The site on this SPOR domain-containing protein from Xanthomonadaceae poses a problem of mixed chemistry. It spans helices, loops and strands, and small or nonpolar residues lie among charged side chains and exposed backbone groups. A binder has to cover the nonpolar surface while leaving any polar group it buries with a partner. Every structure and every statement about binding here comes from computation, not measurement.

Target sequence: MAAAPKTSPTVPTPAPVPERCASLGPYPARADADAALARIRGQATRSSVREDKDAGVSTFRVMLPNVGDRAAAQALVKRIAAAGIGDYYVIAQGEDNSVALGQYQSRERAERRQASLVSAGFPAQLLPSGTGQSRWWIDVRSASAPTALQGAAGATRQRSLDCSALR

The binder is a nanobody of 119 residues, numbered sequentially along the chain rather than by an antibody scheme.

Starting sequence: QVQLVESGGGLVQAGGSLRLSCTASGRTSSIVFMAWFRQAPGKEREFLATVFWGSGSTYYMDSVKGRFTISRDKGKNTVYLQMDSLKPEDTAVYYCTAFSKSDPPPLYWGQGTQVTVSS

Backbone model:
């Protein structure tokens, strides 16, 4: 007679693996990030694709562009100087003069300069400049290890992410 | 010498819309740009948007980009601020300003119009 089947009545339930959050990338285009996310979506409980618009920016300029002819630009400079604001110059190009009010490698420093001009009543513009393009990232919440997700997504970098940044 | 008169302010519920107008009069032939600022009680004046009169080029601060639209009607010497998706934090006195290249070269300000957004 065949041996009686053995059954172990209970298999312990494994403890849930804590989820972690990470950023994976960068990708040069949205479509690259979307394709990479598709490869790992089954391993993620939350995910999103995010654009880093500042990745290609090398400087931030504060200025009043295209204020008119030389007389208009110089009149504006007189008003700026009368408000006690220095460190400006006119960029003269025929009828398309501008007033340059600073150039910074930090967005924060440029924003502070812009804010001081605005506080004095001048609608200064903040103009990013650079030769690079935006970069794209995948933000993910998963029980899978970030290094495994990085490999599956083909991401060259992985960064720790606070899970509160992912809903 | 340019005079600026704002209008169109008022009370609106959150999520609502208002359109502000600012009409320039006097020696308006040398206006280069017009802009909108606002100031809430106890806060510093905040720049919102500019339109350049000749080119029509516009610039918006990030706080209002996508919700506010500045435009102009050169024939009426009028600038508009269309404000959509209003929030209680948009409550402020809204000021129109203009830069004219006339001598003397002044930055002109209107008297302001109150916008109140209730929740």

In the starting model, the binder's CDR1 touches the target's Val67 and Pro123, CDR2 meets the loop from Pro65 to Val67, and CDR3 reaches the helix carrying Ala72, Ala75 and Leu76. Framework residues cover the target around Val118 to Pro123. Each step edits the best design so far, called the reference, and is compared with it.

## Step 1: F99Y

One would expect the F99Y variant to bind more weakly than the reference. The binder's Phe99, in CDR3, rests against the target's helical Ala75 and Leu76. Tyrosine keeps the Leu76 contact and forms a hydrogen bond to that residue's backbone, but loses Ala75. A helix backbone is largely satisfied by its own hydrogen bonds, so the new one may not repay the cost of burying a hydroxyl. Phe99 stays.

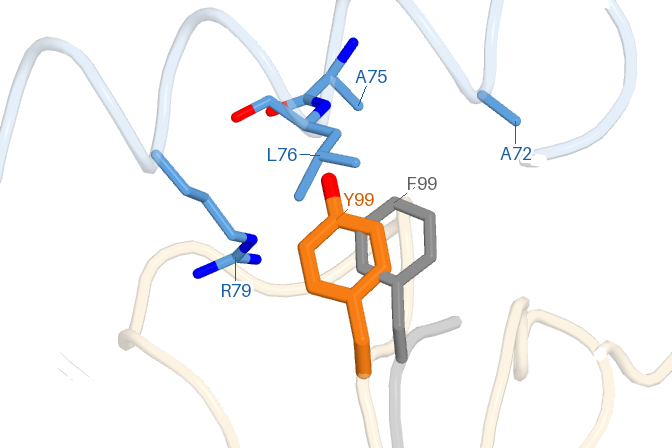
F99Y beside the target's Ala72, Ala75, Leu76 and Arg79, with the old side chain gray, the new one orange and target residues blue. The close-ups each come from a single predicted structure, whose polar contacts are dashed; the text follows the consensus of the predictions, so the two can differ.

## Step 2: Y59R

The predicted effect of Y59R on target engagement is a large reduction. The binder's Tyr59, in CDR2, lies against the target's Gln125 and hydrogen-bonds to Gln114 and the backbone of Leu126. With arginine, the complex cannot be modelled reliably, so there are no new contacts to inspect. Arginine can donate hydrogen bonds too, but a flexible, charged chain is probably a poor substitute for a rigid ring on this uncharged patch. The edit is dropped.

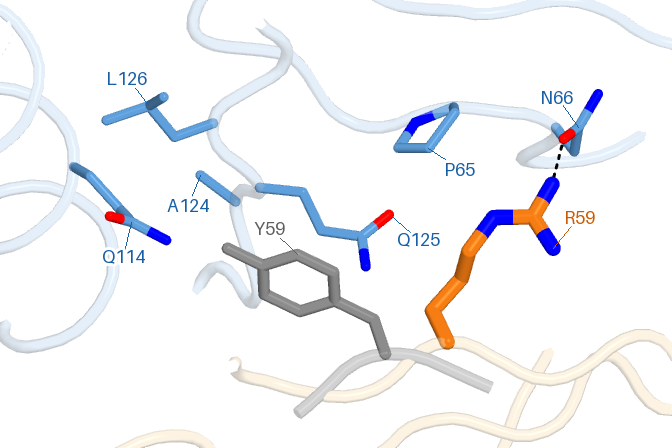
Y59R with the target's Pro65, Asn66, Gln114, Gln125 and Leu126.

## Step 3: F52S and P106R

Together, F52S and P106R push predicted binding sharply downward. In the reference, the binder's Phe52 in CDR2 covers the target's Pro65, Asn66 and Val67, while Pro106 in CDR3 only grazes the target's Arg79. The variant yields no trustworthy placement. Serine removes most of a nonpolar contact surface, and arginine brings positive charge near Arg79. Either could hurt, but the pair cannot be separated here, and neither is kept.

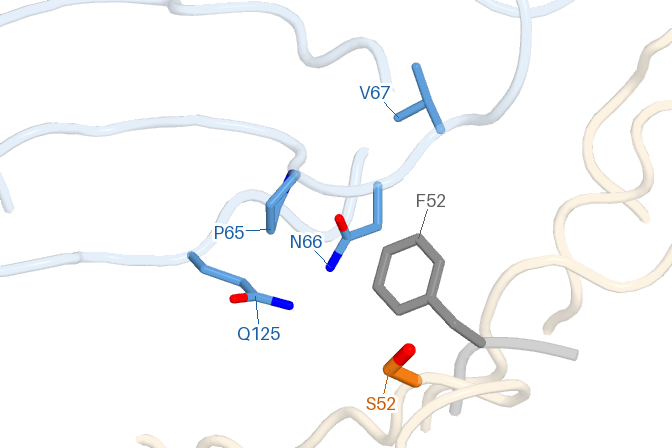
F52S with the target's Pro65, Asn66, Val67 and Gln125.

## Step 4: T58I

With T58I on the binder, predicted affinity rises above that of the reference. Neither threonine nor isoleucine at this CDR2 position makes a lasting contact with the target, so the effect appears indirect.

Next door, the binder's Tyr59 now lies against the target's Pro65 and hydrogen-bonds to its backbone, and the binder's Ser55 bonds to the backbone of Asn66. In exchange, the binder's Val32, Ala35 and Phe52 lose contact with the target's Val67, Pro123 and Asn66, respectively. Isoleucine may seat CDR2 differently against this loop, though the contacts do not show how. The T58I variant becomes the reference.

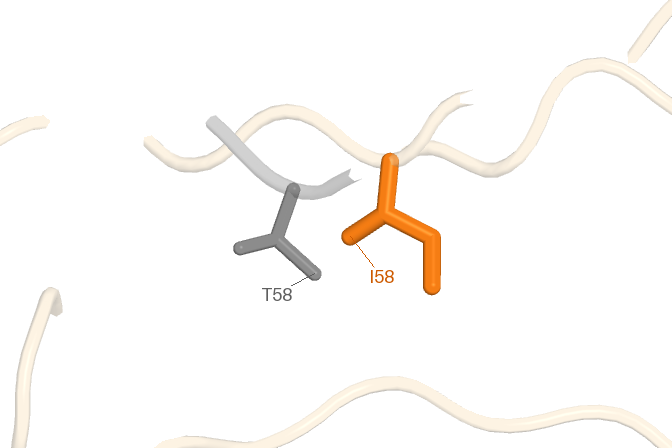
T58I, with no target residue close enough to be drawn.

## Step 5: K101Y

The K101Y variant is expected to bind much more weakly than the reference. The binder's Lys101, in CDR3, forms a salt bridge with the target's Asp69 and touches Ala71. Tyrosine gives up both and leans on Ala75 instead. The binder's Pro105 also comes away from the target's Ala75 and Lys78, while its Ser57 gains a contact with Asn66.

A neutral ring cannot replace the charge pairing, and it may also displace nearby CDR3 residues from the helix. Lys101 is retained.

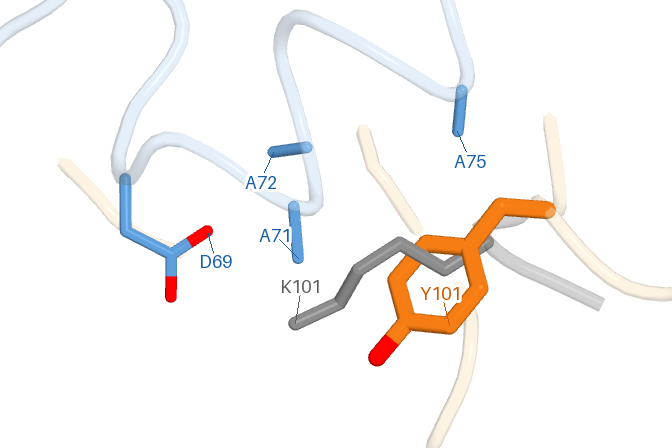
K101Y with the target's Asp69, Ala71, Ala72 and Ala75.

## Step 6: F52I

With F52I, modelled engagement of the target is comparable to the reference. The binder's Phe52 now sits against the target's Val67, whereas isoleucine only brushes the stretch from Pro65 to Val67.

The binder's Ser55 loses its bond to the target's Asn66, and Tyr59 leaves Pro65 for a hydrogen bond to Gln114. The binder's Val32 and Ala35 regain Val67 and Pro123. This resembles the starting arrangement, and the gains seem to offset the losses. The reference keeps Phe52.

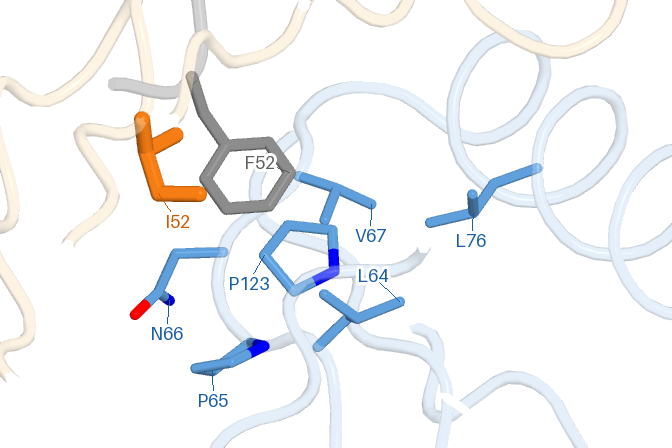
F52I with the target's Leu64, Pro65, Asn66, Val67, Leu76 and Pro123.

## Step 7: F33V

F33V drives predicted binding far down. The binder's Phe33, in CDR1, touches both the target's Leu76 in the helix and Pro123 in a loop, linking two parts of the site. With valine, no dependable binding geometry emerges. Valine is still nonpolar, but is probably too short to span that gap. The edit is discarded.

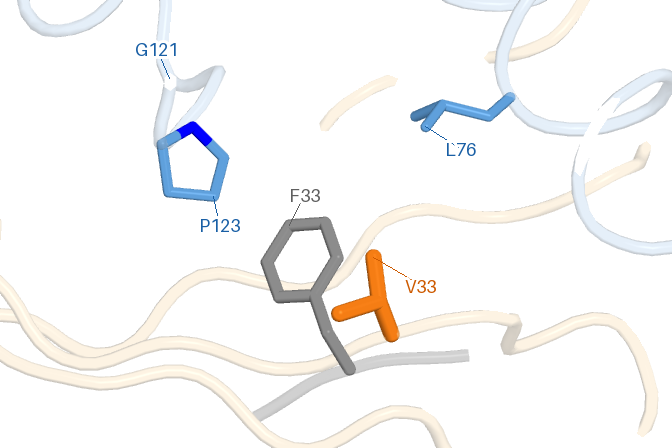
F33V with the target's Leu76, Gly121 and Pro123.

## Step 8: Y59A

For the Y59A variant, computed affinity falls well below the reference. The binder's Tyr59 at this stage contacts the target's Pro65 and Gln125 and hydrogen-bonds to Asn66 and the Pro65 backbone. Alanine keeps only Gln125. Farther away, the binder's Pro105 loses the target's Ala75 and Lys78, and Trp109 loses Gly121.

Taken with the arginine result, this suggests that the position benefits from a rigid ring with a hydrogen-bonding tip. Tyr59 stays.

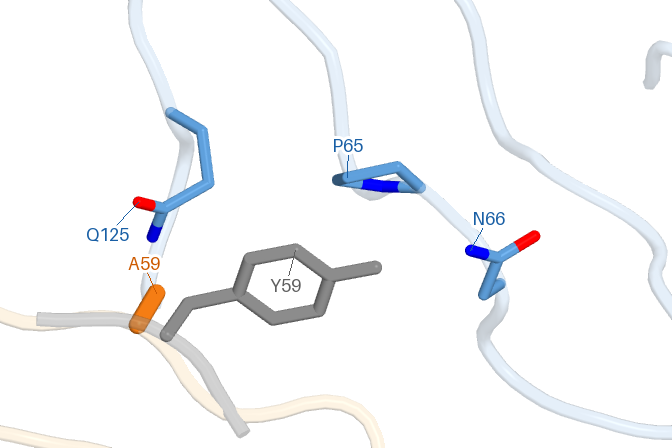
Y59A with the target's Pro65, Asn66 and Gln125.

## Step 9: F33L

One would expect F33L to weaken binding greatly relative to the reference. Leucine is closer in size to the binder's Phe33 than valine is, yet again the model cannot place the binder with confidence. Since both aliphatic replacements fare badly, the space between the target's Leu76 and Pro123 seems to call for the reach and flat face of an aromatic ring. Phe33 remains.

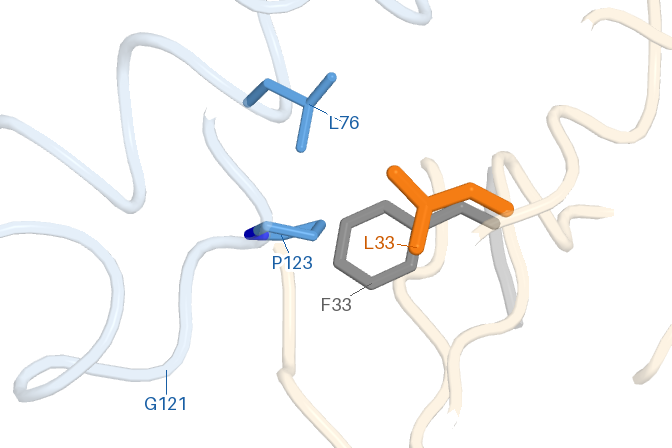
F33L with the target's Leu76, Gly121 and Pro123.

## Step 10: P106K and L107F

The predicted effect of P106K with L107F is improved engagement. Both edits lie in CDR3. The binder's Pro106 made only glancing contact with the target's Arg79, and lysine has no persistent partner. The binder's Leu107 touched only Gly121, whereas phenylalanine reaches the target's Arg79, Gly121 and Phe122. The binder's Trp109 loses its own contact with Gly121.

An aromatic ring suits this spot, since it can lie flat over glycine and against arginine and phenylalanine side chains. The new contacts point to L107F, but removing a proline may also free the loop, so the gain belongs to the pair. Both enter the reference.

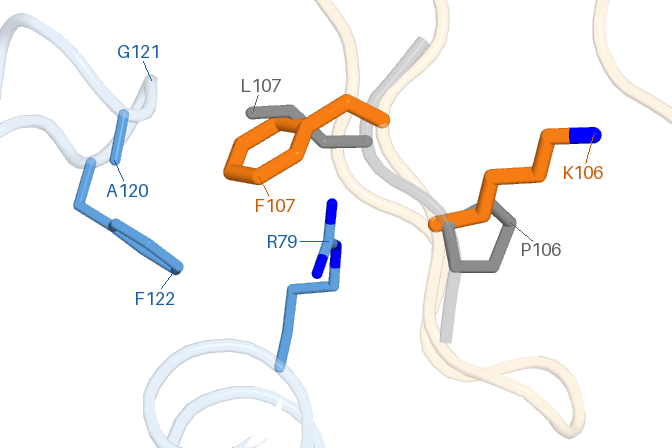
L107F and P106K with the target's Arg79, Ala120, Gly121 and Phe122.

## Step 11: P105Y

P105Y pushes predicted binding upward. The binder's Pro105, in CDR3, lay against the target's Ala75 and Lys78. Tyrosine keeps Lys78 and extends along the helix to Ala82. The binder's Pro104 takes over the contacts with Ala75 and Lys78, and its Val32 gains Leu76.

A salt bridge between the binder's Asp103 and the target's Lys78 is lost. Broader coverage of the helix, including the nonpolar stem of that lysine, apparently outweighs it. Tyr105 is carried forward.

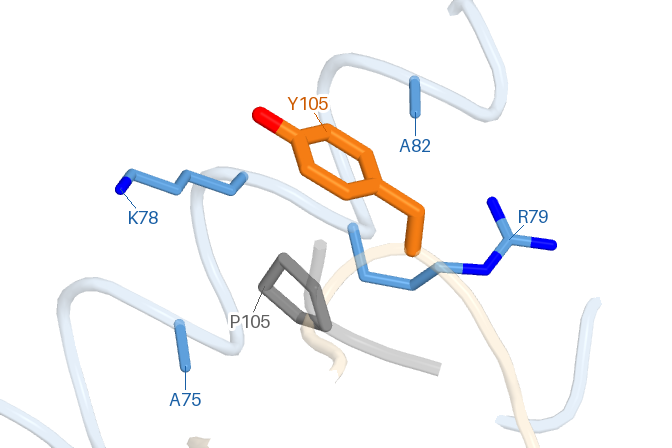
P105Y with the target's Ala75, Lys78, Arg79 and Ala82.

## Step 12: F107R

With F107R on the binder, predicted affinity drops steeply from the reference. The ring that contacted the target's Arg79, Gly121 and Phe122 is gone, and the model finds no convincing arrangement of the complex. Losing that ring and placing a positive charge beside Arg79 are both plausible causes. Phe107 stays.

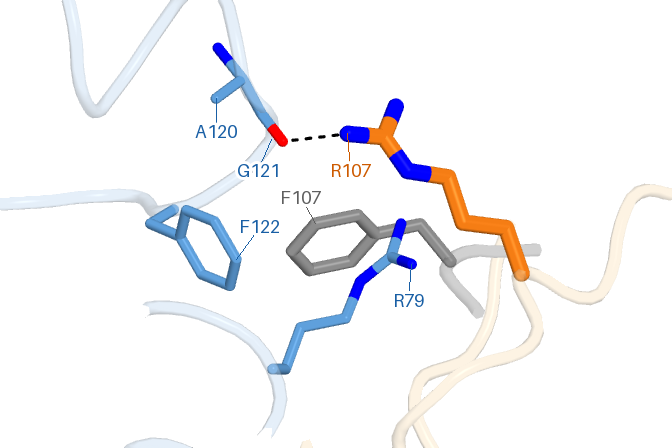
F107R with the target's Arg79, Ala120, Gly121 and Phe122.

## Step 13: F107Y

The F107Y variant should, by prediction, bind far more weakly than the reference. Tyrosine still touches the target's Gly121 and hydrogen-bonds to its backbone, but loses Arg79 and Phe122. The binder's Val32 and Phe33 also leave the target's Leu76, and Tyr59 no longer lies against Pro65.

Accommodating the hydroxyl seems to pull the ring out of position and disturb the wider interface. As at the binder's position 99, an added backbone hydrogen bond does not compensate for lost packing. The edit is dropped.

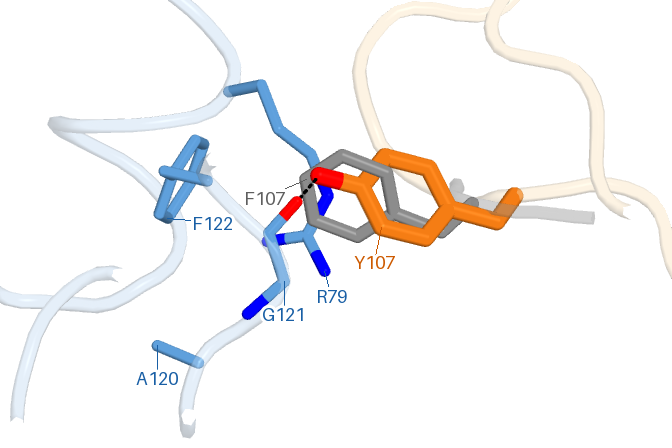
F107Y with the target's Arg79, Ala120, Gly121 and Phe122.

## Step 14: F52I

Applied to the current reference, F52I greatly reduces modelled engagement. Isoleucine contacts the target's Val67, as the binder's Phe52 does. Around it, the binder's Ser55 loses its bond to Asn66, Tyr59 shifts from Pro65 toward hydrogen bonds with Gln114 and the Leu126 backbone, and Val32 trades Leu76 for Val67.

The same edit was about neutral in step 6, before the CDR3 edits. It now also costs the Leu76 contact gained in step 11, which may be part of the difference, though the contacts do not fully explain it. Phe52 is kept.

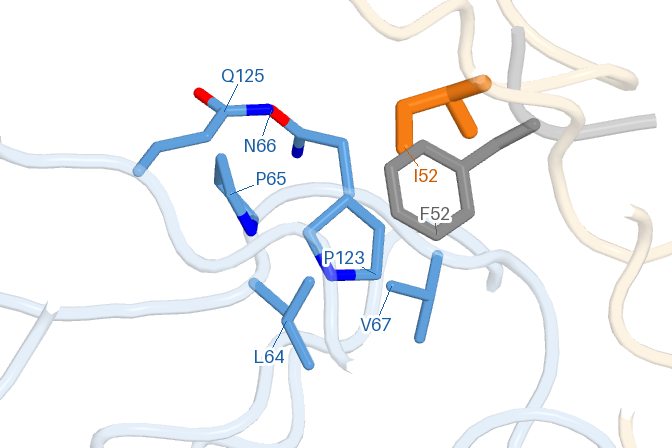
F52I with the target's Leu64, Pro65, Asn66, Val67, Pro123 and Gln125.

## Step 15: P104V

P104V moves predicted binding downward. The binder's Pro104, in CDR3, sits against the target's Ala75 and Lys78, while valine holds no consistent contact and the binder shifts on the target. The binder's Val32 loses Ala72 and Leu76, and Phe33 loses Leu76. Instead, Val32 meets the target's Val67, and the binder's Ala35 and Phe37 meet Pro123.

Proline's constrained backbone may hold CDR3 against the helix in a way valine cannot. Pro104 stays.

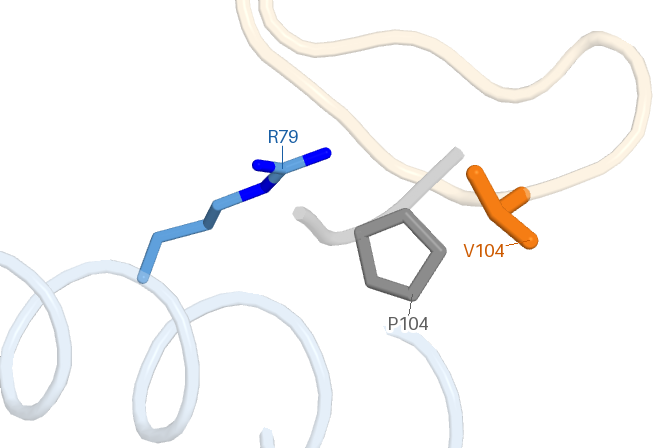
P104V near the target's Arg79, with the old binder laid onto the new pose.

## What the target wants

The best design is the reference from step 11, carrying T58I, P105Y, P106K and L107F. It is predicted to bind far better than the starting nanobody, and its interface is modelled with confidence.

Final sequence: QVQLVESGGGLVQAGGSLRLSCTASGRTSSIVFMAWFRQAPGKEREFLATVFWGSGSIYYMDSVKGRFTISRDKGKNTVYLQMDSLKPEDTAVYYCTAFSKSDPYKFYWGQGTQVTVSS

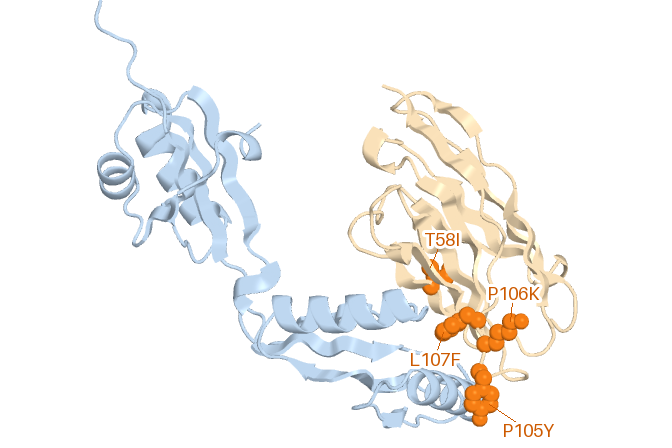
The final complex, with the target pale blue, the binder pale orange and the side chains that differ from the start as orange spheres.

The predictions favor phenylalanine at three binder positions: 33 between the target's Leu76 and Pro123, 99 against Ala75, Leu76 and Arg79, and 107 against Arg79, Gly121 and Phe122. Along the target's helix, they favor the binder's Pro104 and Tyr105, with Lys101 supplying a positive charge for Asp69 in the adjoining loop.

At the target's Pro65 to Val67 loop, they favor the binder's Tyr59 for packing and hydrogen bonding, Phe52 for covering Val67, and Ile58 as indirect support. The binder's Lys106 was only tried alongside Phe107. The framework contacts of the binder's Phe37, Arg45, Phe47 and Met61 persist in the model but were never tested by an edit.

The predictions argue against smaller aliphatic residues at binder position 33, hydroxyls on the rings at 99 and 107, arginine at 59 or 107, alanine at 59, and giving up the charge at 101 or the proline at 104. They also caution that an edit tolerated in one design, such as F52I, can become costly once the rest of the interface has changed.